The target was a RidA family protein from Actinomycetes, with this sequence: MTDQILTYATAPHPYTPAVAAGDLVFVSGRLGVKDGKFVDGGAAAEAKQALDNAERELASFGLDLTHLVKATIFLADIEDLQPVNQVYMAAVPEPRPARSCVAVAELPFGGLVEIELIASRTKQG

The binder was a nanobody, which began as: DVQLVESGGGSVQAGGSLRLSCAASGKTDSIKIVGWFRQAPGKEREGVAAGFVAGDRAYYADSVKGRFTVSLDNAENTVYLQMNSLKPEDTALYYCAALLDAEHALDPFYGYDYWGQGTQVTVSS

Predicted complex (target, then binder):
Amino acid sequence: MTDQILTYATAPHPYTPAVAAGDLVFVSGRLGVKDGKFVDGGAAAEAKQALDNAERELASFGLDLTHLVKATIFLADIEDLQPVNQVYMAAVPEPRPARSCVAVAELPFGGLVEIELIASRTKQG
Amino acid sequence: DVQLVESGGGSVQAGGSLRLSCAASGKTDSIKIVGWFRQAPGKEREGVAAGFVAGDRAYYADSVKGRFTVSLDNAENTVYLQMNSLKPEDTALYYCAALLDAEHALDPFYGYDYWGQGTQVTVSS
């Protein structure tokens, strides 16, 4: 699985959903989308759904959120940091990965949260 | 499987308005995102607007923000592009397109599966 690439190829995309490179699995940023729309409930709800979506991608490699080594959280509004932290801490078990969290000018489709993850196949929980 | 037909194009003076329609037929339940694109002569096709069919949020290219609005009539399987304050630079062939996999769509203007034939918009100074 060192070179496995997970693709969703009904049409060309400018990115790959997830890529394994050696020990590391890089998961493209995920939005809080379910059933063809952003979930209701604001940034906290979108963060929870984004983590659920990313966890499904990790499962394709036999991994889960205990394998995370890095998380990057992009926010549309930095004021959402506290509610997003509450969701993140509930979902991501200790020891938690290294993390960046920043506000950006805009997210795709007008999303409130986007979460990018890097996991290690050999990380011990 | 999905057919898209644009209408509502035409000629208008600068500062005017037009409303484009995109009628969908076939397996319309599979459509999750509709996008509007345009192509001026000698230029590459560019994204104009995109929105989730099930949601009320839409994403707009910077050049059209505040002037263009996407709306949806689910009963008629039709998506509209309201174009206000039109400029000569908006002159182009306008296309609608449908995207089926909303959960993995991270770029609002790539990955579209089905395309219409286009409707011409001409804005004179």
């Amino acid at each position: 699985m060192t070179d496995q690439i997970l693709t969703y190829a009904t049409a060309p995309h400018p990115y790959t959903p997830a890529v394994a490179a050696g020990d590391l699995v890089f998961v493209s940023g995920r939005l809080g989308v379910k059933d063809g729309k952003f979930v209701d409930g604001g940034a906290a709800a979108e963060a929870k759904q984004a983590l659920d979506n990313a966890e499904r991608e990790l499962a394709s490699f036999g991994l889960d959120l205990t394998h995370l080594v890095k998380a990057t959280i992009f926010l549309a509004d930095i004021e959402d940091l506290q509610p997003v932290n509450q969701v993140y801490m509930a979902a991501v078990p200790e020891p938690r990965p290294a993390r960046s969290c920043v506000a950006v000018a805009e997210l795709p489709f007008g999303g409130l949260v986007e979460i990018e993850l890097i996991a290690s196949r050999t990380k011990q929980g | 499987d999905v057919q898209l037909v644009e209408s509502g194009g035409g000629s208008v003076q600068a500062g005017g308005s037009l409303r484009l329609s995109c009628a969908a037929s076939g397996k319309t339940d599979s459509i999750k995102i509709v996008g509007w694109f345009r192509q001026a002569p000698g230029k590459e096709r560019e994204g104009v607007a995109a929105g989730f069919v099930a949601g009320d949020r839409a994403y707009y290219a910077d050049s059209v923000k505040g002037r263009f609005t996407v709306s949806l009539d689910n009963a008629e399987n039709t998506v509209y592009l309201q174009m206000n304050s039109l400029k000569p630079e908006d002159t182009a062939l306008y296309y609608c397109a449908a995207l089926l996999d909303a959960e993995h769509a991270l770029d609002p203007f790539y990955g579209y599966d089905y395309w219409g034939q286009g409707t011409q918009v001409t804005v004179s100074s």

The site consisted mostly of target loops, around Y15, R30, F38 and F109, with charged helical residues such as E46, R56 and E57 alongside. The nanobody met it mainly through its CDR2 and CDR3 loops. Numbering runs sequentially along each chain, without an antibody scheme. All the structures and effects I'll describe were predicted by a model, and none was checked by experiment.

We began with A to T at position 58, a CDR2 residue that had no stable contact with the target. Predicted affinity was essentially unchanged. The threonine found no lasting partner either, and the starting design stayed.

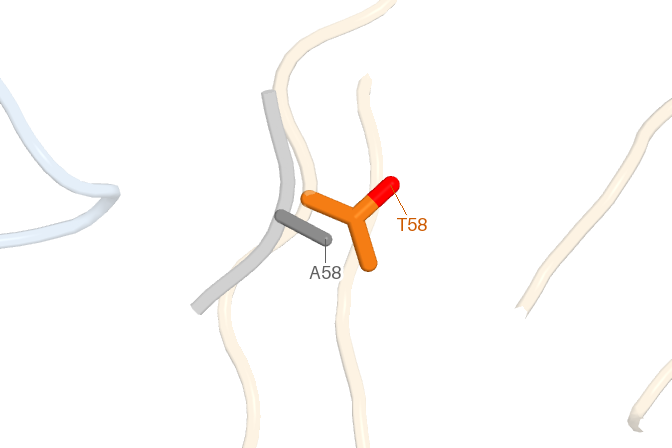
A to T at position 58, old side chain gray and new orange; target residues, otherwise blue, are too distant to appear. Throughout, dashed lines are the polar contacts of just the one model drawn; only those that persist from model to model count as bonds in the text.

The next step paired A to T at position 58 with L to R at position 99, in CDR3. Neither original residue engaged the target steadily. Predicted affinity increased greatly, and the pair became the best design so far. T58 only grazed target F109, and R99 brushed target H13 and Y15. Elsewhere, binder A50, A102 and L106 gained packing against target F109, G36 and E114, respectively. Since threonine alone had done little, the arginine probably mattered, perhaps by settling the loops.

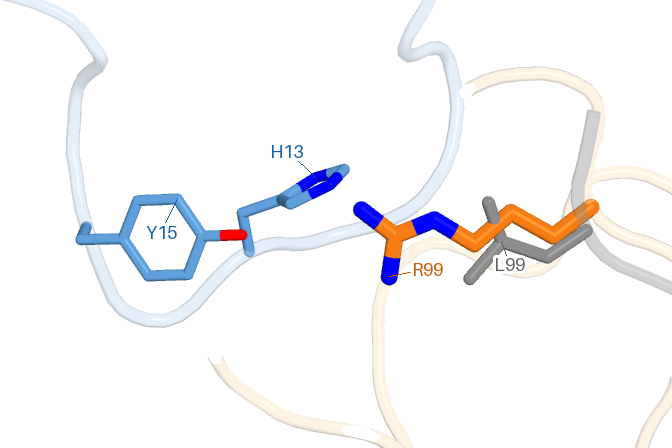
L to R at position 99, with target H13 and Y15.

Then came R to S at position 57, in CDR2. This arginine lay against target F38, formed a salt bridge with target E46 and hydrogen-bonded to the target backbone at G110. The calculation strongly disfavored the substitution. Serine kept only the F38 contact, and the binder shifted. Presumably it lacked the reach and charge to hold the glutamate.

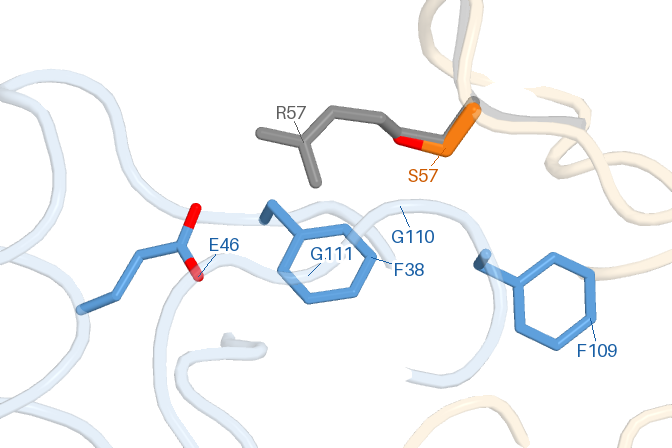
R to S at position 57, with target F38, E46 and G110.

With that arginine restored, we tried R to P at position 57 together with Y to L at position 110, whose CDR3 tyrosine rested on target P14. Predicted affinity decreased sharply. The binder could not be placed reliably, so there were no new contacts to interpret, and neither substitution could be singled out.

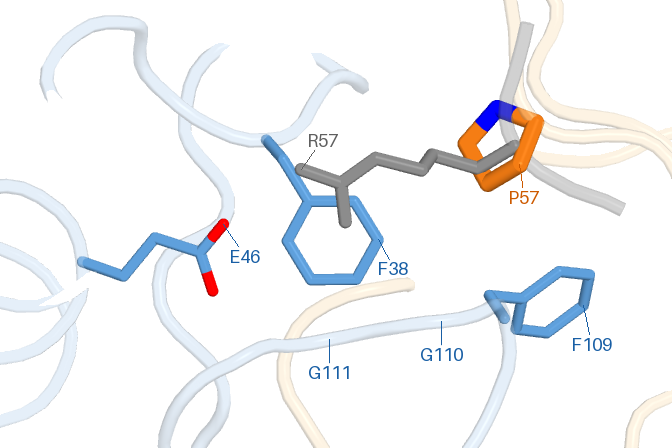
R to P at position 57, with target F38, E46 and G110.

R to L at position 57 followed, again replacing the partner of target F38, E46 and G110. This was expected to reduce affinity greatly. No dependable binding arrangement emerged, but the result suggested that a hydrophobic chain could not stand in for the charged one.

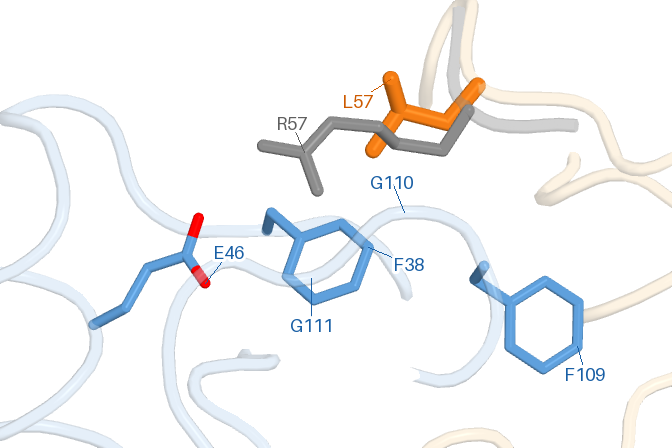
R to L at position 57, with target F38, E46 and G110.

In CDR3, R to Y at position 99 replaced the arginine that skimmed target H13 and Y15. Predicted affinity fell far below that of the best design so far. Tyrosine packed against H13 and hydrogen-bonded to it, yet the packing gained earlier by binder A50, A102 and L106 disappeared. The local gain may have cost a better fit elsewhere.

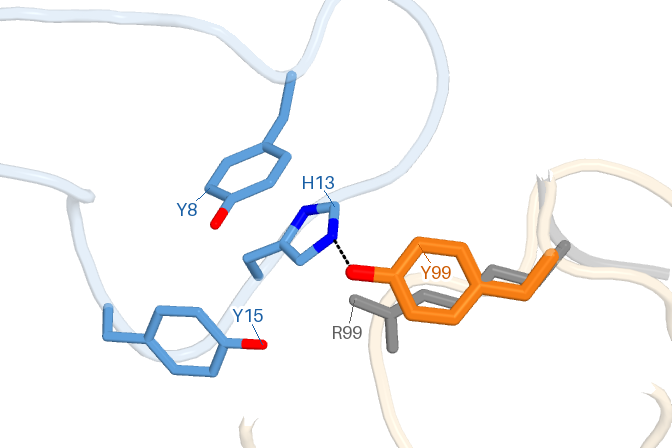
R to Y at position 99, with target Y8, H13 and Y15.

Another step combined L to F at position 106 with Y to P at position 110. The leucine nestled among target Y15, G29, L31 and E114, with a backbone hydrogen bond to Y15, while the tyrosine touched target P14. The pair was heavily disfavored by the calculation, which gave no trustworthy placement. The ring may have crowded the site, or proline may have distorted CDR3.

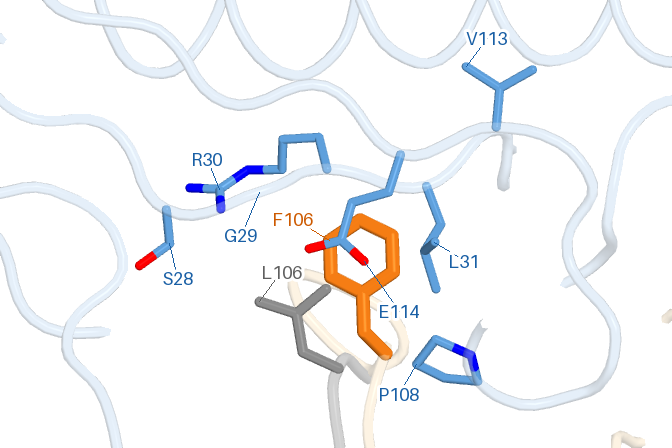
L to F at position 106, overlaid on the earlier pose, with target G29, L31 and E114.

Next was H to Q at position 104. This CDR3 histidine hydrogen-bonded to target R30 and E57, touched target P17 and made a backbone hydrogen bond to target Y15. Predicted affinity decreased. Glutamine kept the backbone bond and leaned on target H13 and Y15, but lost the other partners. The histidine ring probably held its polar atoms in a more suitable geometry.

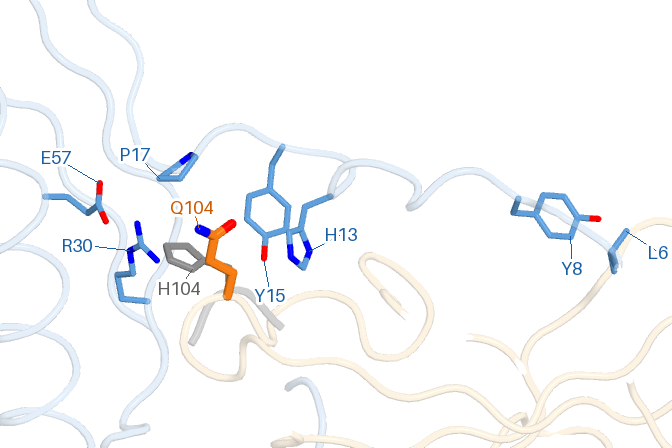
H to Q at position 104, with target Y15, P17, R30 and E57.

We then took F to L at position 52 together with L to E at position 106. The CDR2 phenylalanine covered target V33, G36, K37, F38 and F109, and the leucine sat by target Y15, G29, L31 and E114. The combination was expected to reduce affinity. Binder E106 gained a salt bridge to target R30 but lost target Y15, while binder L52 reached only F38 and F109. Lost packing at either position, or the cost of burying a charge, could have outweighed the new bridge.

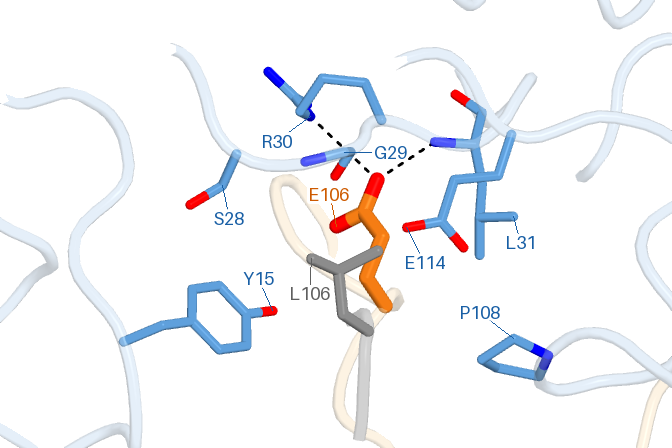
L to E at position 106, with target Y15, R30 and L31.

Y to S at position 59 replaced a CDR2 tyrosine that lay against target F109. The calculation favored it, and it joined T58 and R99 in the best design so far. Serine still touched F109 and now hydrogen-bonded to its backbone, although binder R57 lost its bond to target G110. A small side chain plausibly fitted this loop more closely.

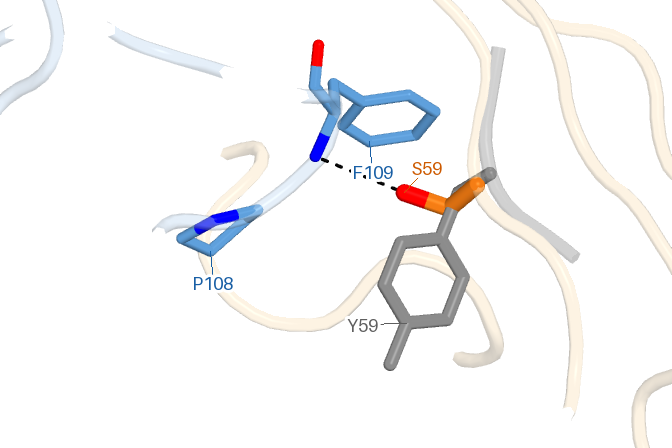
Y to S at position 59, with target P108 and F109.

On that background came R to G at position 99, where arginine now only brushed target H13. There was a large decrease in predicted affinity. Glycine made no lasting contact, and binder E103 lost a salt bridge to target R30, while binder H104 lost packing on target Y15. Arginine's own faint contact could not explain this, so I would infer a role in supporting CDR3.

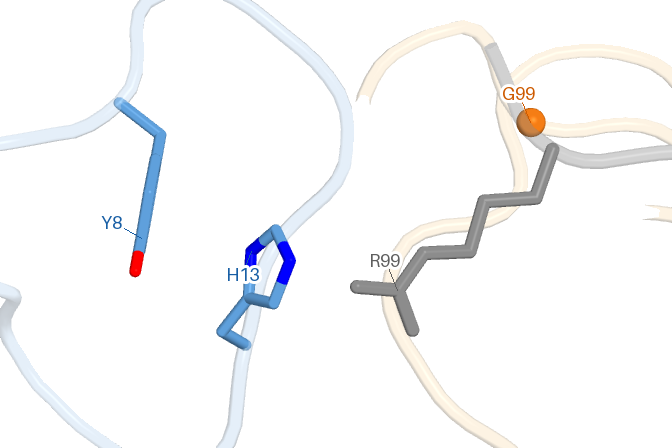
R to G at position 99, with target Y8 and H13.

S to N at position 59 exchanged the serine that touched target F109 and bonded to its backbone. Predicted affinity dropped steeply. Asparagine kept both interactions, so the hydrogen bond alone was not enough. Its extra bulk may have nudged the interface, since binder A50 left F109 and binder E103 lost its bridge to target R30.

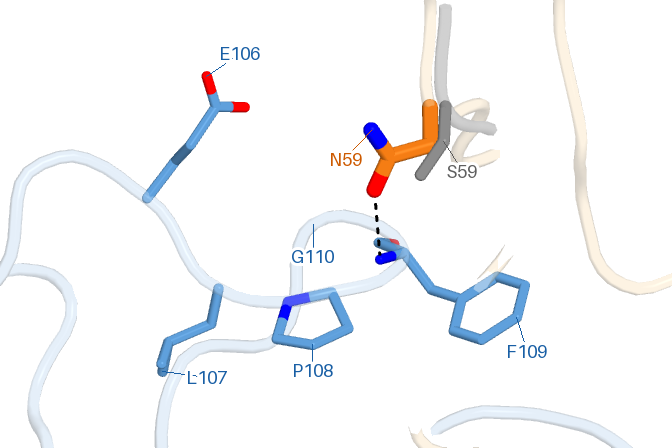
S to N at position 59, with target P108, F109 and G110.

With E to Q at position 103, we changed a CDR3 glutamate that formed salt bridges with target R30 and R56 and a backbone hydrogen bond to R30. The calculation was indifferent, and glutamate stayed. Glutamine made only glancing contacts, including with target R30 and N53. Perhaps the bridges had barely repaid the cost of displacing water.

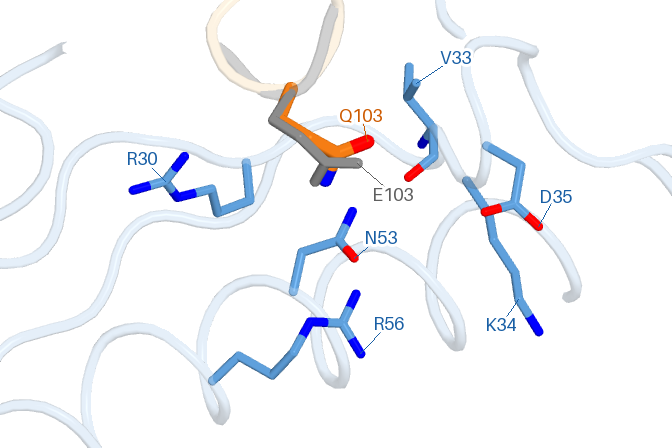
E to Q at position 103, with target R30, N53 and R56.

A to Q at position 54 came with H to I at position 104. The alanine touched target K37, and the histidine now engaged target Y8, Y15, P17, R30 and E57. Together they were expected to reduce affinity. Q54 reached target G36 as well as K37, while I104 kept some packing but no hydrogen bonds, and the binder shifted. Losing those bonds was a plausible cause, though this step did not separate the substitutions.

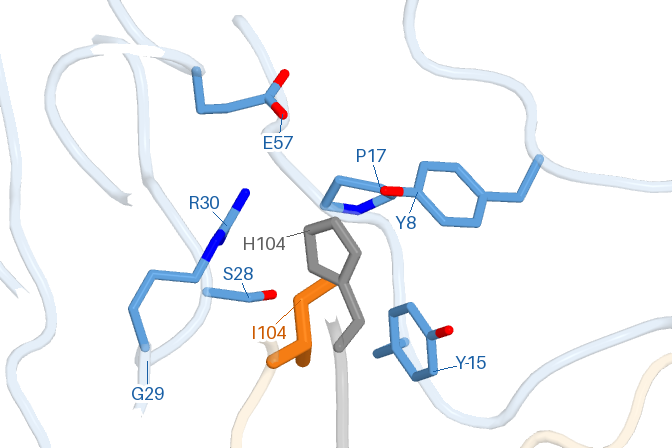
H to I at position 104, with target Y8, Y15, R30 and E57.

R to L at position 57 was then repeated with S59 present, the arginine still holding target F38 and E46. Predicted affinity decreased greatly, and no reliable complex emerged. As the bond to target G110 was already absent, the salt bridge seemed the likelier reason for needing arginine.

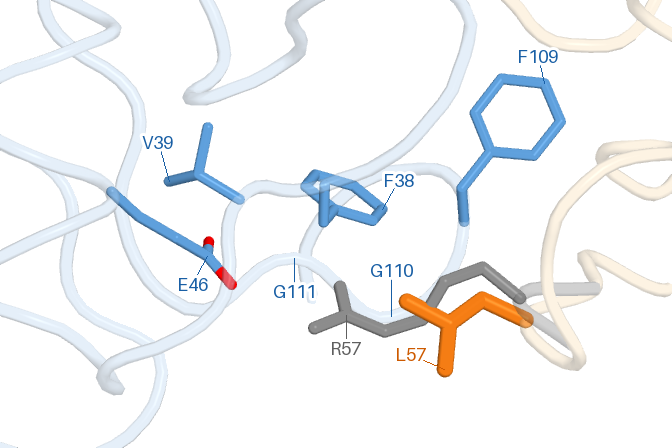
R to L at position 57, with target F38, V39 and E46.

The best design overall carried A to T at position 58, Y to S at position 59 and L to R at position 99, which together were expected to enhance affinity greatly over the start. Its sequence was: DVQLVESGGGSVQAGGSLRLSCAASGKTDSIKIVGWFRQAPGKEREGVAAGFVAGDRTSYADSVKGRFTVSLDNAENTVYLQMNSLKPEDTALYYCAARLDAEHALDPFYGYDYWGQGTQVTVSS

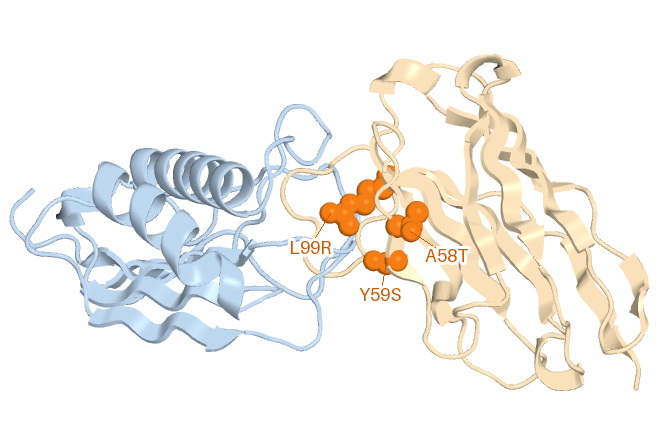
The final complex, target pale blue and binder pale orange, with substituted side chains as orange spheres.

So what did this target want from a binder? In CDR2, the predictions favored arginine at 57 facing target E46 and a small serine at 59 against the target backbone at F109, with aromatic F52 retained. In CDR3, they favored a hydrogen-bonding histidine at 104 and arginine at 99, apparently for indirect support, while the charge at 103 was dispensable. Binder L106 and Y110 supplied packing, though like F52 they were changed only in pairs, all disfavored. The calculations argued against removing either arginine, enlarging the serine, or trusting a new local contact when packing elsewhere was lost.